A minibinder for a DUF1330 protein, mutant by mutant

The target is a DUF1330 domain-containing protein from Pseudomonadota. Its binding site combines a helical stretch with neighboring loops and strands, and the binder is a helical miniprotein of 88 residues.

Target sequence: MKGYWIAKYKKAEDAKKLGNYAEKALKAITDFGGKPLVRGGKYITLEGEEFIRTVIWEFKDYDTALTCYKSKNYQEAWSIAKNTVVRDLMIVEGI

Starting binder: MTTKERAKAAIRALRDQGQREYNSFVSSAAISDEDLLIQKLAFAIEDADSEMYQIDKSNSDNKVNRLLDSYRNLMEDVLEELRKKAAQ

Computed backbone of the complex, before any changes:
């Protein structure tokens, strides 16, 4: 069963810091075998709370996705942008 | 045009320039499509809609201008890095 990393961004007010995060996060995530399914694609909010960007990564399994999030390399990447964004991030197991 | 309209037009122009250069970098094989910088450019192109949405929701011209400036800096910096890499 795959692990899915689902991030929904409410605000991202420094695009350069977010881009620098995204570059370093891409390397950290792909080193754990993460594959991008959605990365800031066109969207519409039909019901519920609005988000400005959605990112979905697919991992081999739930534990690999969680380990990637906790990794030194990912956390260093996140430190670049975390004070300029507001996001919801979860990991969920697929079927 | 309003400040929001000018900012969104500038973001669209930057995105369109980014898309043209992306296509050139990849089609010429000057840079691998798996390269981290080319992926950063792809992200900047995709993020234009998110930036324009934030601009539309902004309640001040200062915030609109900051959002535009940050997107411009992201795009210009990544394009400059790729141009240098392609020239190597």
């Amino acid at each position: 069963m795959k692990g899915y990393w689902i991030a929904k961004y409410k605000k991202a007010e420094d695009a350069k810091k977010l881009g620098n995060y995204a570059e370093k996060a891409l390397k950290a995530i792909t080193d754990f075998g993460g594959k991008p399914l959605v990365r800031g694609g066109k969207y519409i909010t039909l019901e519920g709370e609005e988000f400005i960007r959605t990112v979905i990564w697919e991992f081999k399994d739930y534990d690999t996705a969680l380990t990637c999030y906790k990794s030194k390399n990912y956390q260093e990447a996140w430190s670049i942008a975390k004070n300029t964004v507001v996001r919801d991030l979860m990991i969920v197991e697929g079927i | 045009m309003t400040t929001k309209e000018r900012a969104k037009a500038a973001i669209r122009a930057l995105r369109d320039q980014g898309q043209r250069e992306y296509n050139s970098f990849v089609s010429s094989a000057a840079i691998s499509d798996e390269d981290l910088l080319i992926q950063k450019l792809a992200f900047a192109i995709e993020d234009a809609d998110s930036e324009m949405y934030q601009i539309d929701k902004s309640n001040s011209d200062n915030k609109v201008n900051r959002l535009l400036d940050s997107y411009r800096n992201l795009m210009e910096d990544v394009l400059e890095e790729l141009r240098k890499k392609a020239a190597q």

The binder's second helix runs from target Leu26 and Lys27, past Arg39 and Arg53, to Ile52. Its third helix lies along target Glu13 to Lys16. Every structure and effect on binding here comes from computation, not experiment. Each mutant is built from, and compared with, the best design so far: the incumbent.

Checked in silico, leucine 37 to arginine with glutamine 54 to lysine looks like a large downgrade. In the incumbent, Leu37 only grazes target Glu23, while Gln54 hydrogen-bonds to the backbone of target Ala12 and rests against Ala12 and Ile52. The mutant cannot be placed reliably on the target, and neither mutation can be blamed alone.

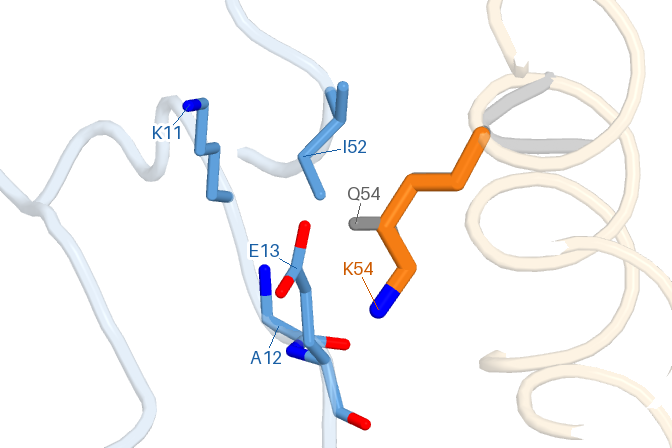
Glutamine 54 to lysine, overlaid on the incumbent's pose near target Ala12 and Ile52, with the old side chain gray, the new one orange and target residues blue. Only one of the repeated predictions is pictured each time, with dashes for its possible hydrogen bonds; the text goes by what most predictions agree on, which may be fewer bonds.

With lysine 40 to glutamine in place, predicted binding is far weaker than the incumbent's. Binder Lys40, on the second helix, forms a salt bridge with target Glu23 and a hydrogen bond with Asn20. No dependable structure emerges for the mutant, but the lost charge is a plausible cause.

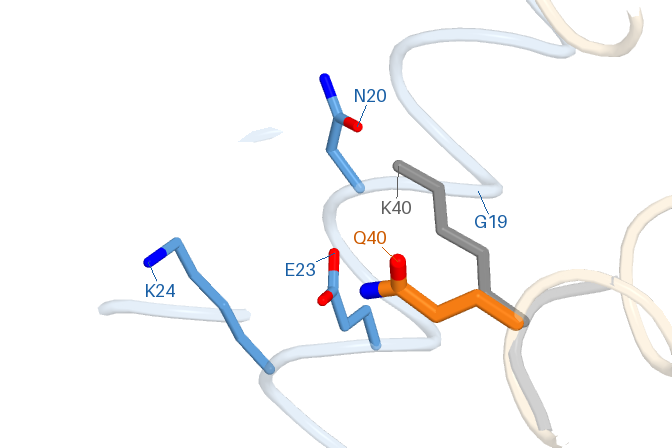
Lysine 40 to glutamine, overlaid near target Asn20 and Glu23.

Modeled next is serine 70 to lysine, which appears to impair binding severely. Binder Ser70, on the third helix, sits against target Asp14 and Ala15 and hydrogen-bonds to the latter's backbone. The mutant's pose is uncertain; a long lysine probably cannot fit so close to the target.

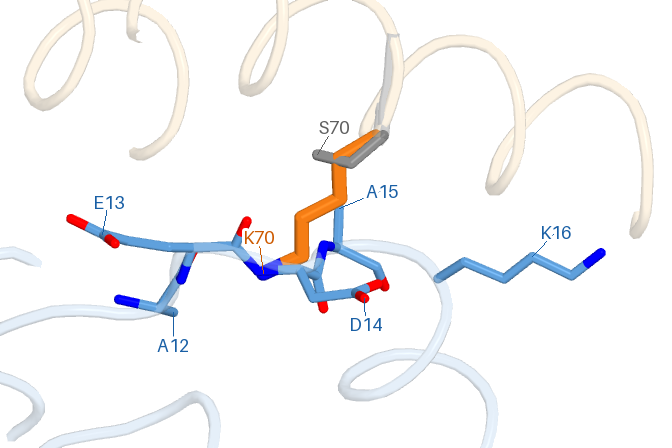
Serine 70 to lysine, overlaid near target Asp14 and Ala15.

With phenylalanine 43 to asparagine, the binder is expected to bind far less tightly. The ring projects from the second helix onto target Leu18, Gly19, Ala22, Arg39 and Arg53. Small, polar asparagine presumably cannot cover that surface, though its own contacts remain unresolved.

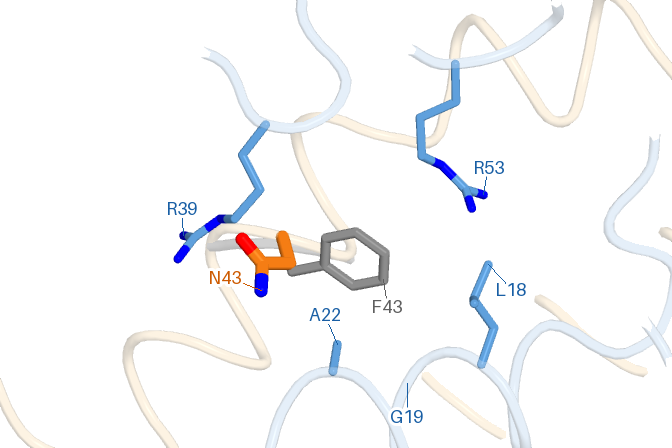
Phenylalanine 43 to asparagine, overlaid near target Leu18, Ala22 and Arg53.

The binder is changed by glutamate 46 to phenylalanine and serine 50 to glutamate, and a large predicted loss follows. On the second helix, Glu46 pairs with target Arg39, and Ser50 hydrogen-bonds to the backbone of target Ile52. Neither replacement seems suited to its job, but the mutant has no trustworthy pose and the effects cannot be separated.

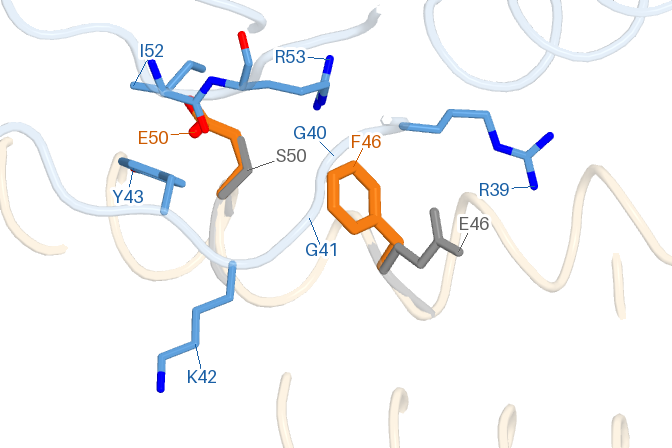
Glutamate 46 to phenylalanine and serine 50 to glutamate, overlaid near target Arg39, Ile52 and Arg53.

For lysine 40 to alanine, computed binding is far lower, with no convincing bound structure. Alanine lacks both the reach toward target Asn20 and the charge for Glu23. Since glutamine also fares badly, a merely polar side chain seems insufficient here.

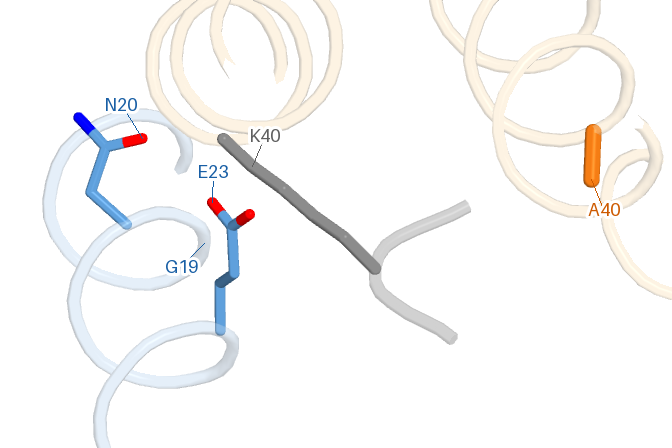
Lysine 40 to alanine, overlaid near target Gly19, Asn20 and Glu23.

In silico, aspartate 77 to phenylalanine looks like a major downgrade. Binder Asp77, on the third helix, forms a salt bridge with target Lys16. Where the ring would settle is unclear, but losing that charge pair may explain the drop.

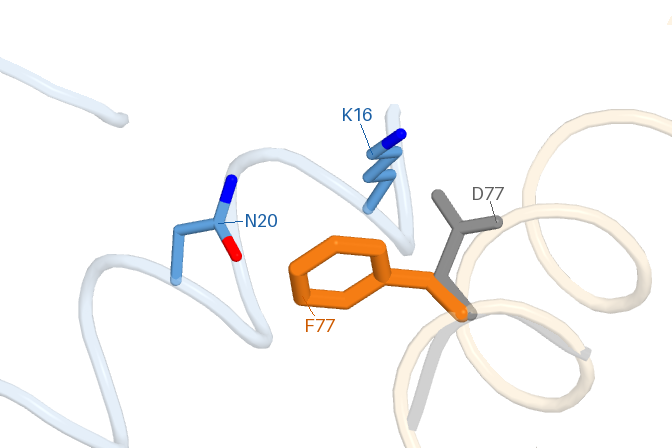
Aspartate 77 to phenylalanine, overlaid near target Lys16 and Asn20.

With serine 50 to glutamate and tyrosine 53 to methionine in place, predicted binding is much weaker and the pose is undetermined. Binder Ser50 and Tyr53 both meet target Ile52, and the tyrosine also hydrogen-bonds to target Glu50. Both pairs that put glutamate at binder position 50 fare poorly, which makes it a suspect without isolating it.

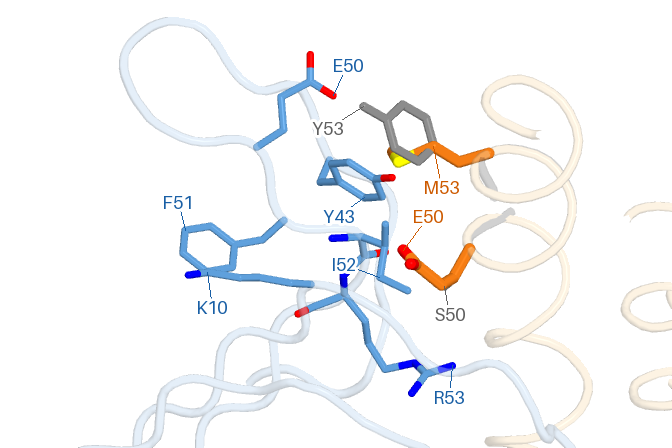
Serine 50 to glutamate and tyrosine 53 to methionine, overlaid near target Glu50 and Ile52.

The mutation modeled here is asparagine 73 to aspartate, and it appears to enhance binding greatly. On the third helix, asparagine hardly reaches target Lys16, whereas aspartate lies against it. Binder Ser50 and Tyr71 gain packing against target Ile52 and Ala15, respectively, while binder Asp47 loses its salt bridge to target Arg53. An acid suits a neighboring lysine, but these modest shifts do not fully explain the gain. This mutant becomes the incumbent.

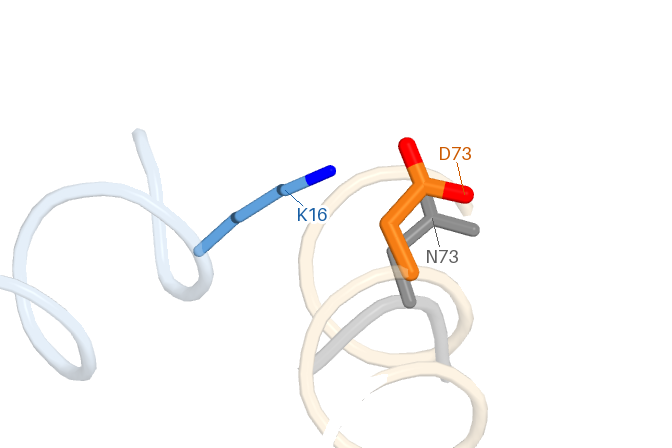
Asparagine 73 to aspartate, beside target Lys16.

With leucine 36 to aspartate and aspartate 73 to tryptophan, the binder is expected to bind much less tightly. Leu36, on its second helix, leans on target Leu26 and Lys27; aspartate only brushes Lys27. Tryptophan likewise makes little contact with target Lys16. Either loss could be responsible, and salt bridges gained from binder Glu46 to target Arg39 and Arg53 do not compensate.

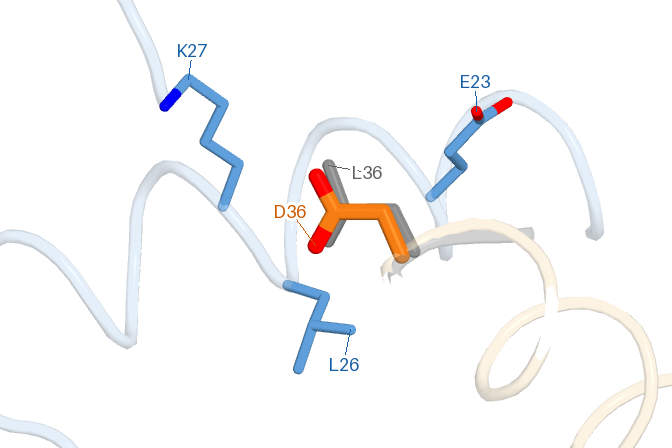
Leucine 36 to aspartate, beside target Leu26 and Lys27.

Changing leucine 67 to methionine brings a severe predicted impairment. Binder Leu67, on the third helix, rests on target Glu13. The mutant yields no reliable complex, and the contacts do not explain why so mild a swap costs so much.

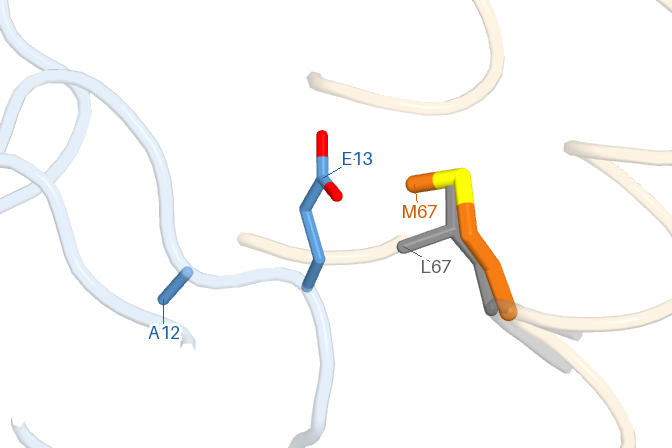
Leucine 67 to methionine, overlaid near target Ala12 and Glu13.

For glutamate 51 to leucine together with leucine 67 to methionine, computed binding is higher. Binder Glu51, on the second helix, only skims target Ala12 and Ala15. Now Leu51 and Met67 both pack against target Glu13, and binder Asp73 gains a salt bridge to target Lys16. Because Met67 alone is unfavorable, Leu51 appears to drive the gain, perhaps by replacing an acid near Glu13 with nonpolar contact. Both mutations carry forward.

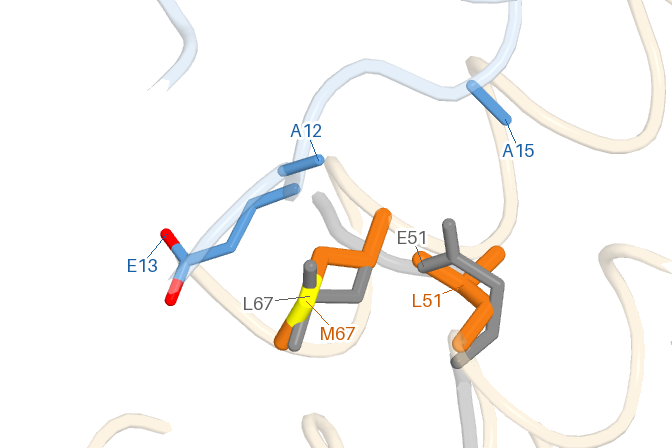
Glutamate 51 to leucine and leucine 67 to methionine, beside target Ala12, Glu13 and Ala15.

Checked computationally, aspartate 47 to phenylalanine looks like an upgrade. This second-helix aspartate scarcely meets target Ala15 and Leu18, while the ring covers both, along with Ala12 and Arg53. It seems to fill an underused, largely nonpolar patch. Binder Glu46 also gains a salt bridge to target Arg53, and binder Gln54 settles against Ala12. Phe47 joins the incumbent.

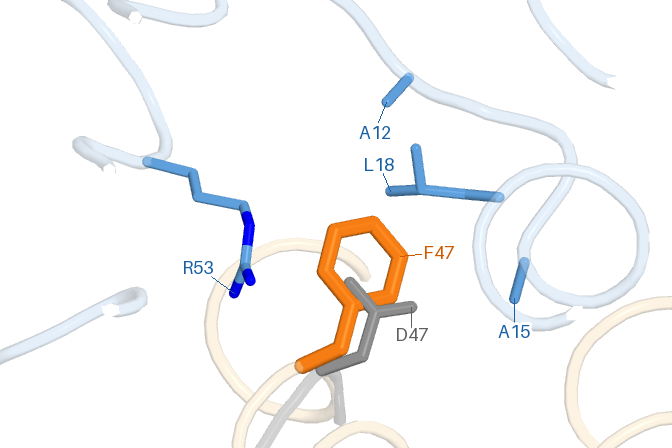
Aspartate 47 to phenylalanine, among target Ala12, Ala15, Leu18 and Arg53.

With aspartate 73 to serine in place, predicted binding is about the same as the incumbent's. Serine gives up the salt bridge and most contact with target Lys16, suggesting that charge alone does not explain aspartate's earlier advantage over asparagine. The incumbent keeps Asp73.

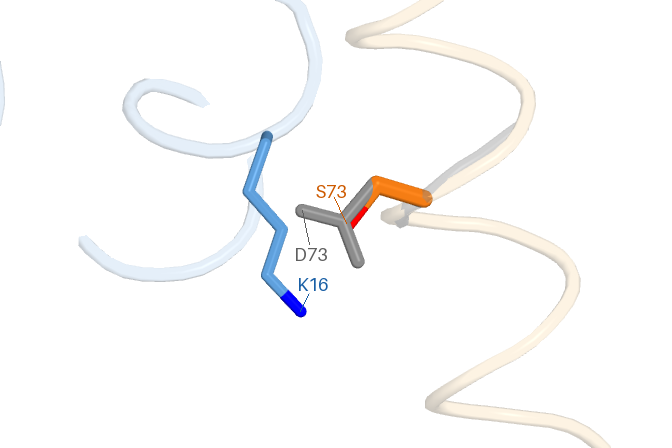
Aspartate 73 to serine, beside target Lys16.

Modeled together, phenylalanine 47 to threonine and tyrosine 53 to phenylalanine appear to impair binding. Threonine retains only a glancing contact with target Leu18, whereas Phe53 keeps the tyrosine's packing against target Glu50 and Ile52. Binder Ser50 loses its backbone hydrogen bond, and Gln54 its packing against target Ala12. The contacts point toward position 47, although the pair cannot prove it.

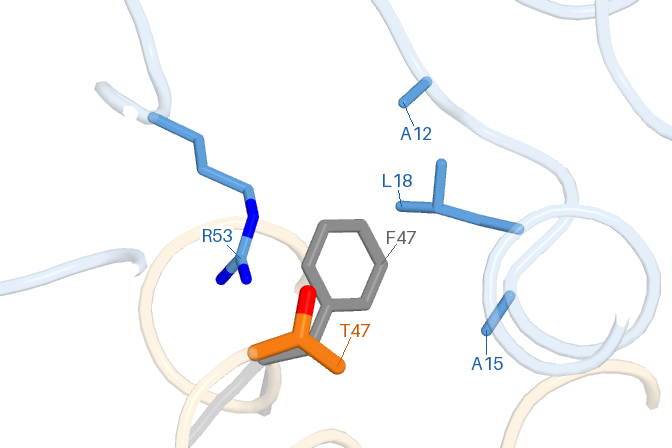
Phenylalanine 47 to threonine, among target Ala12, Ala15, Leu18 and Arg53.

With phenylalanine 47 to glutamine, the binder is expected to bind less tightly. Glutamine just grazes target Leu18 and Arg53. Binder Ser50 again loses its hydrogen bond, and Tyr53 its packing against target Glu50. This single mutation supports the idea that the patch prefers a broad nonpolar side chain.

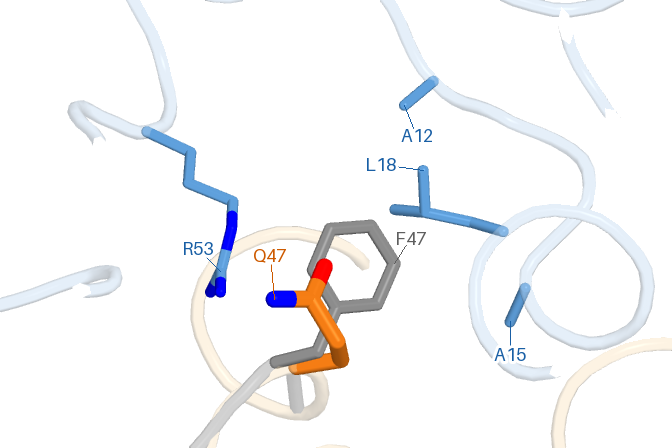
Phenylalanine 47 to glutamine, among target Ala12, Ala15, Leu18 and Arg53.

Changing leucine 36 to isoleucine has essentially no net effect on predicted binding. Isoleucine holds on to target Leu26 and trades Lys27 for Glu23, while binder Phe43 and Leu74 lose contact with target Ala22 and Gly19, respectively. Either hydrophobic side chain seems adequate, and Leu36 stays.

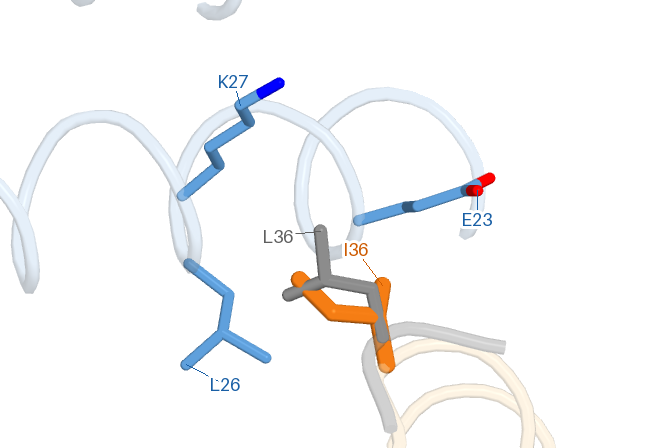
Leucine 36 to isoleucine, beside target Glu23, Leu26 and Lys27.

The best design overall carries aspartate 47 to phenylalanine, glutamate 51 to leucine, leucine 67 to methionine and asparagine 73 to aspartate. Its interface is modeled with confidence, and it is predicted to bind far better than the start.

Final binder: MTTKERAKAAIRALRDQGQREYNSFVSSAAISDEDLLIQKLAFAIEFADSLMYQIDKSNSDNKVNRMLDSYRDLMEDVLEELRKKAAQ

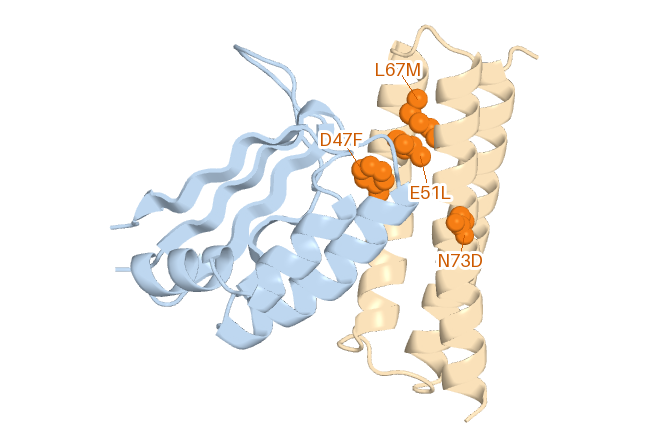
The final complex, with the target pale blue, the binder pale orange and side chains that differ from the start as orange spheres.

For this target, the predictions favor a nonpolar center on the binder's second helix: Phe43 and Phe47 around target Leu18, leucine or isoleucine at 36 against target Leu26, and Leu51 beside target Glu13. Around that center they favor complementary charges, with binder Lys40 facing target Glu23 and binder Asp77 facing target Lys16. Position 73 accepts aspartate or serine. Small, hydrogen-bonding Ser70 suits the close approach to the target's backbone, and binder Glu46, Ser50, Tyr53 and Gln54 look worth keeping, though they are tested only in double mutants.

The predictions disfavor smaller polar residues at binder positions 43 and 47, neutral replacements at 40 and 77, a long charged side chain at 70, and methionine at 67 unless Leu51 accompanies it.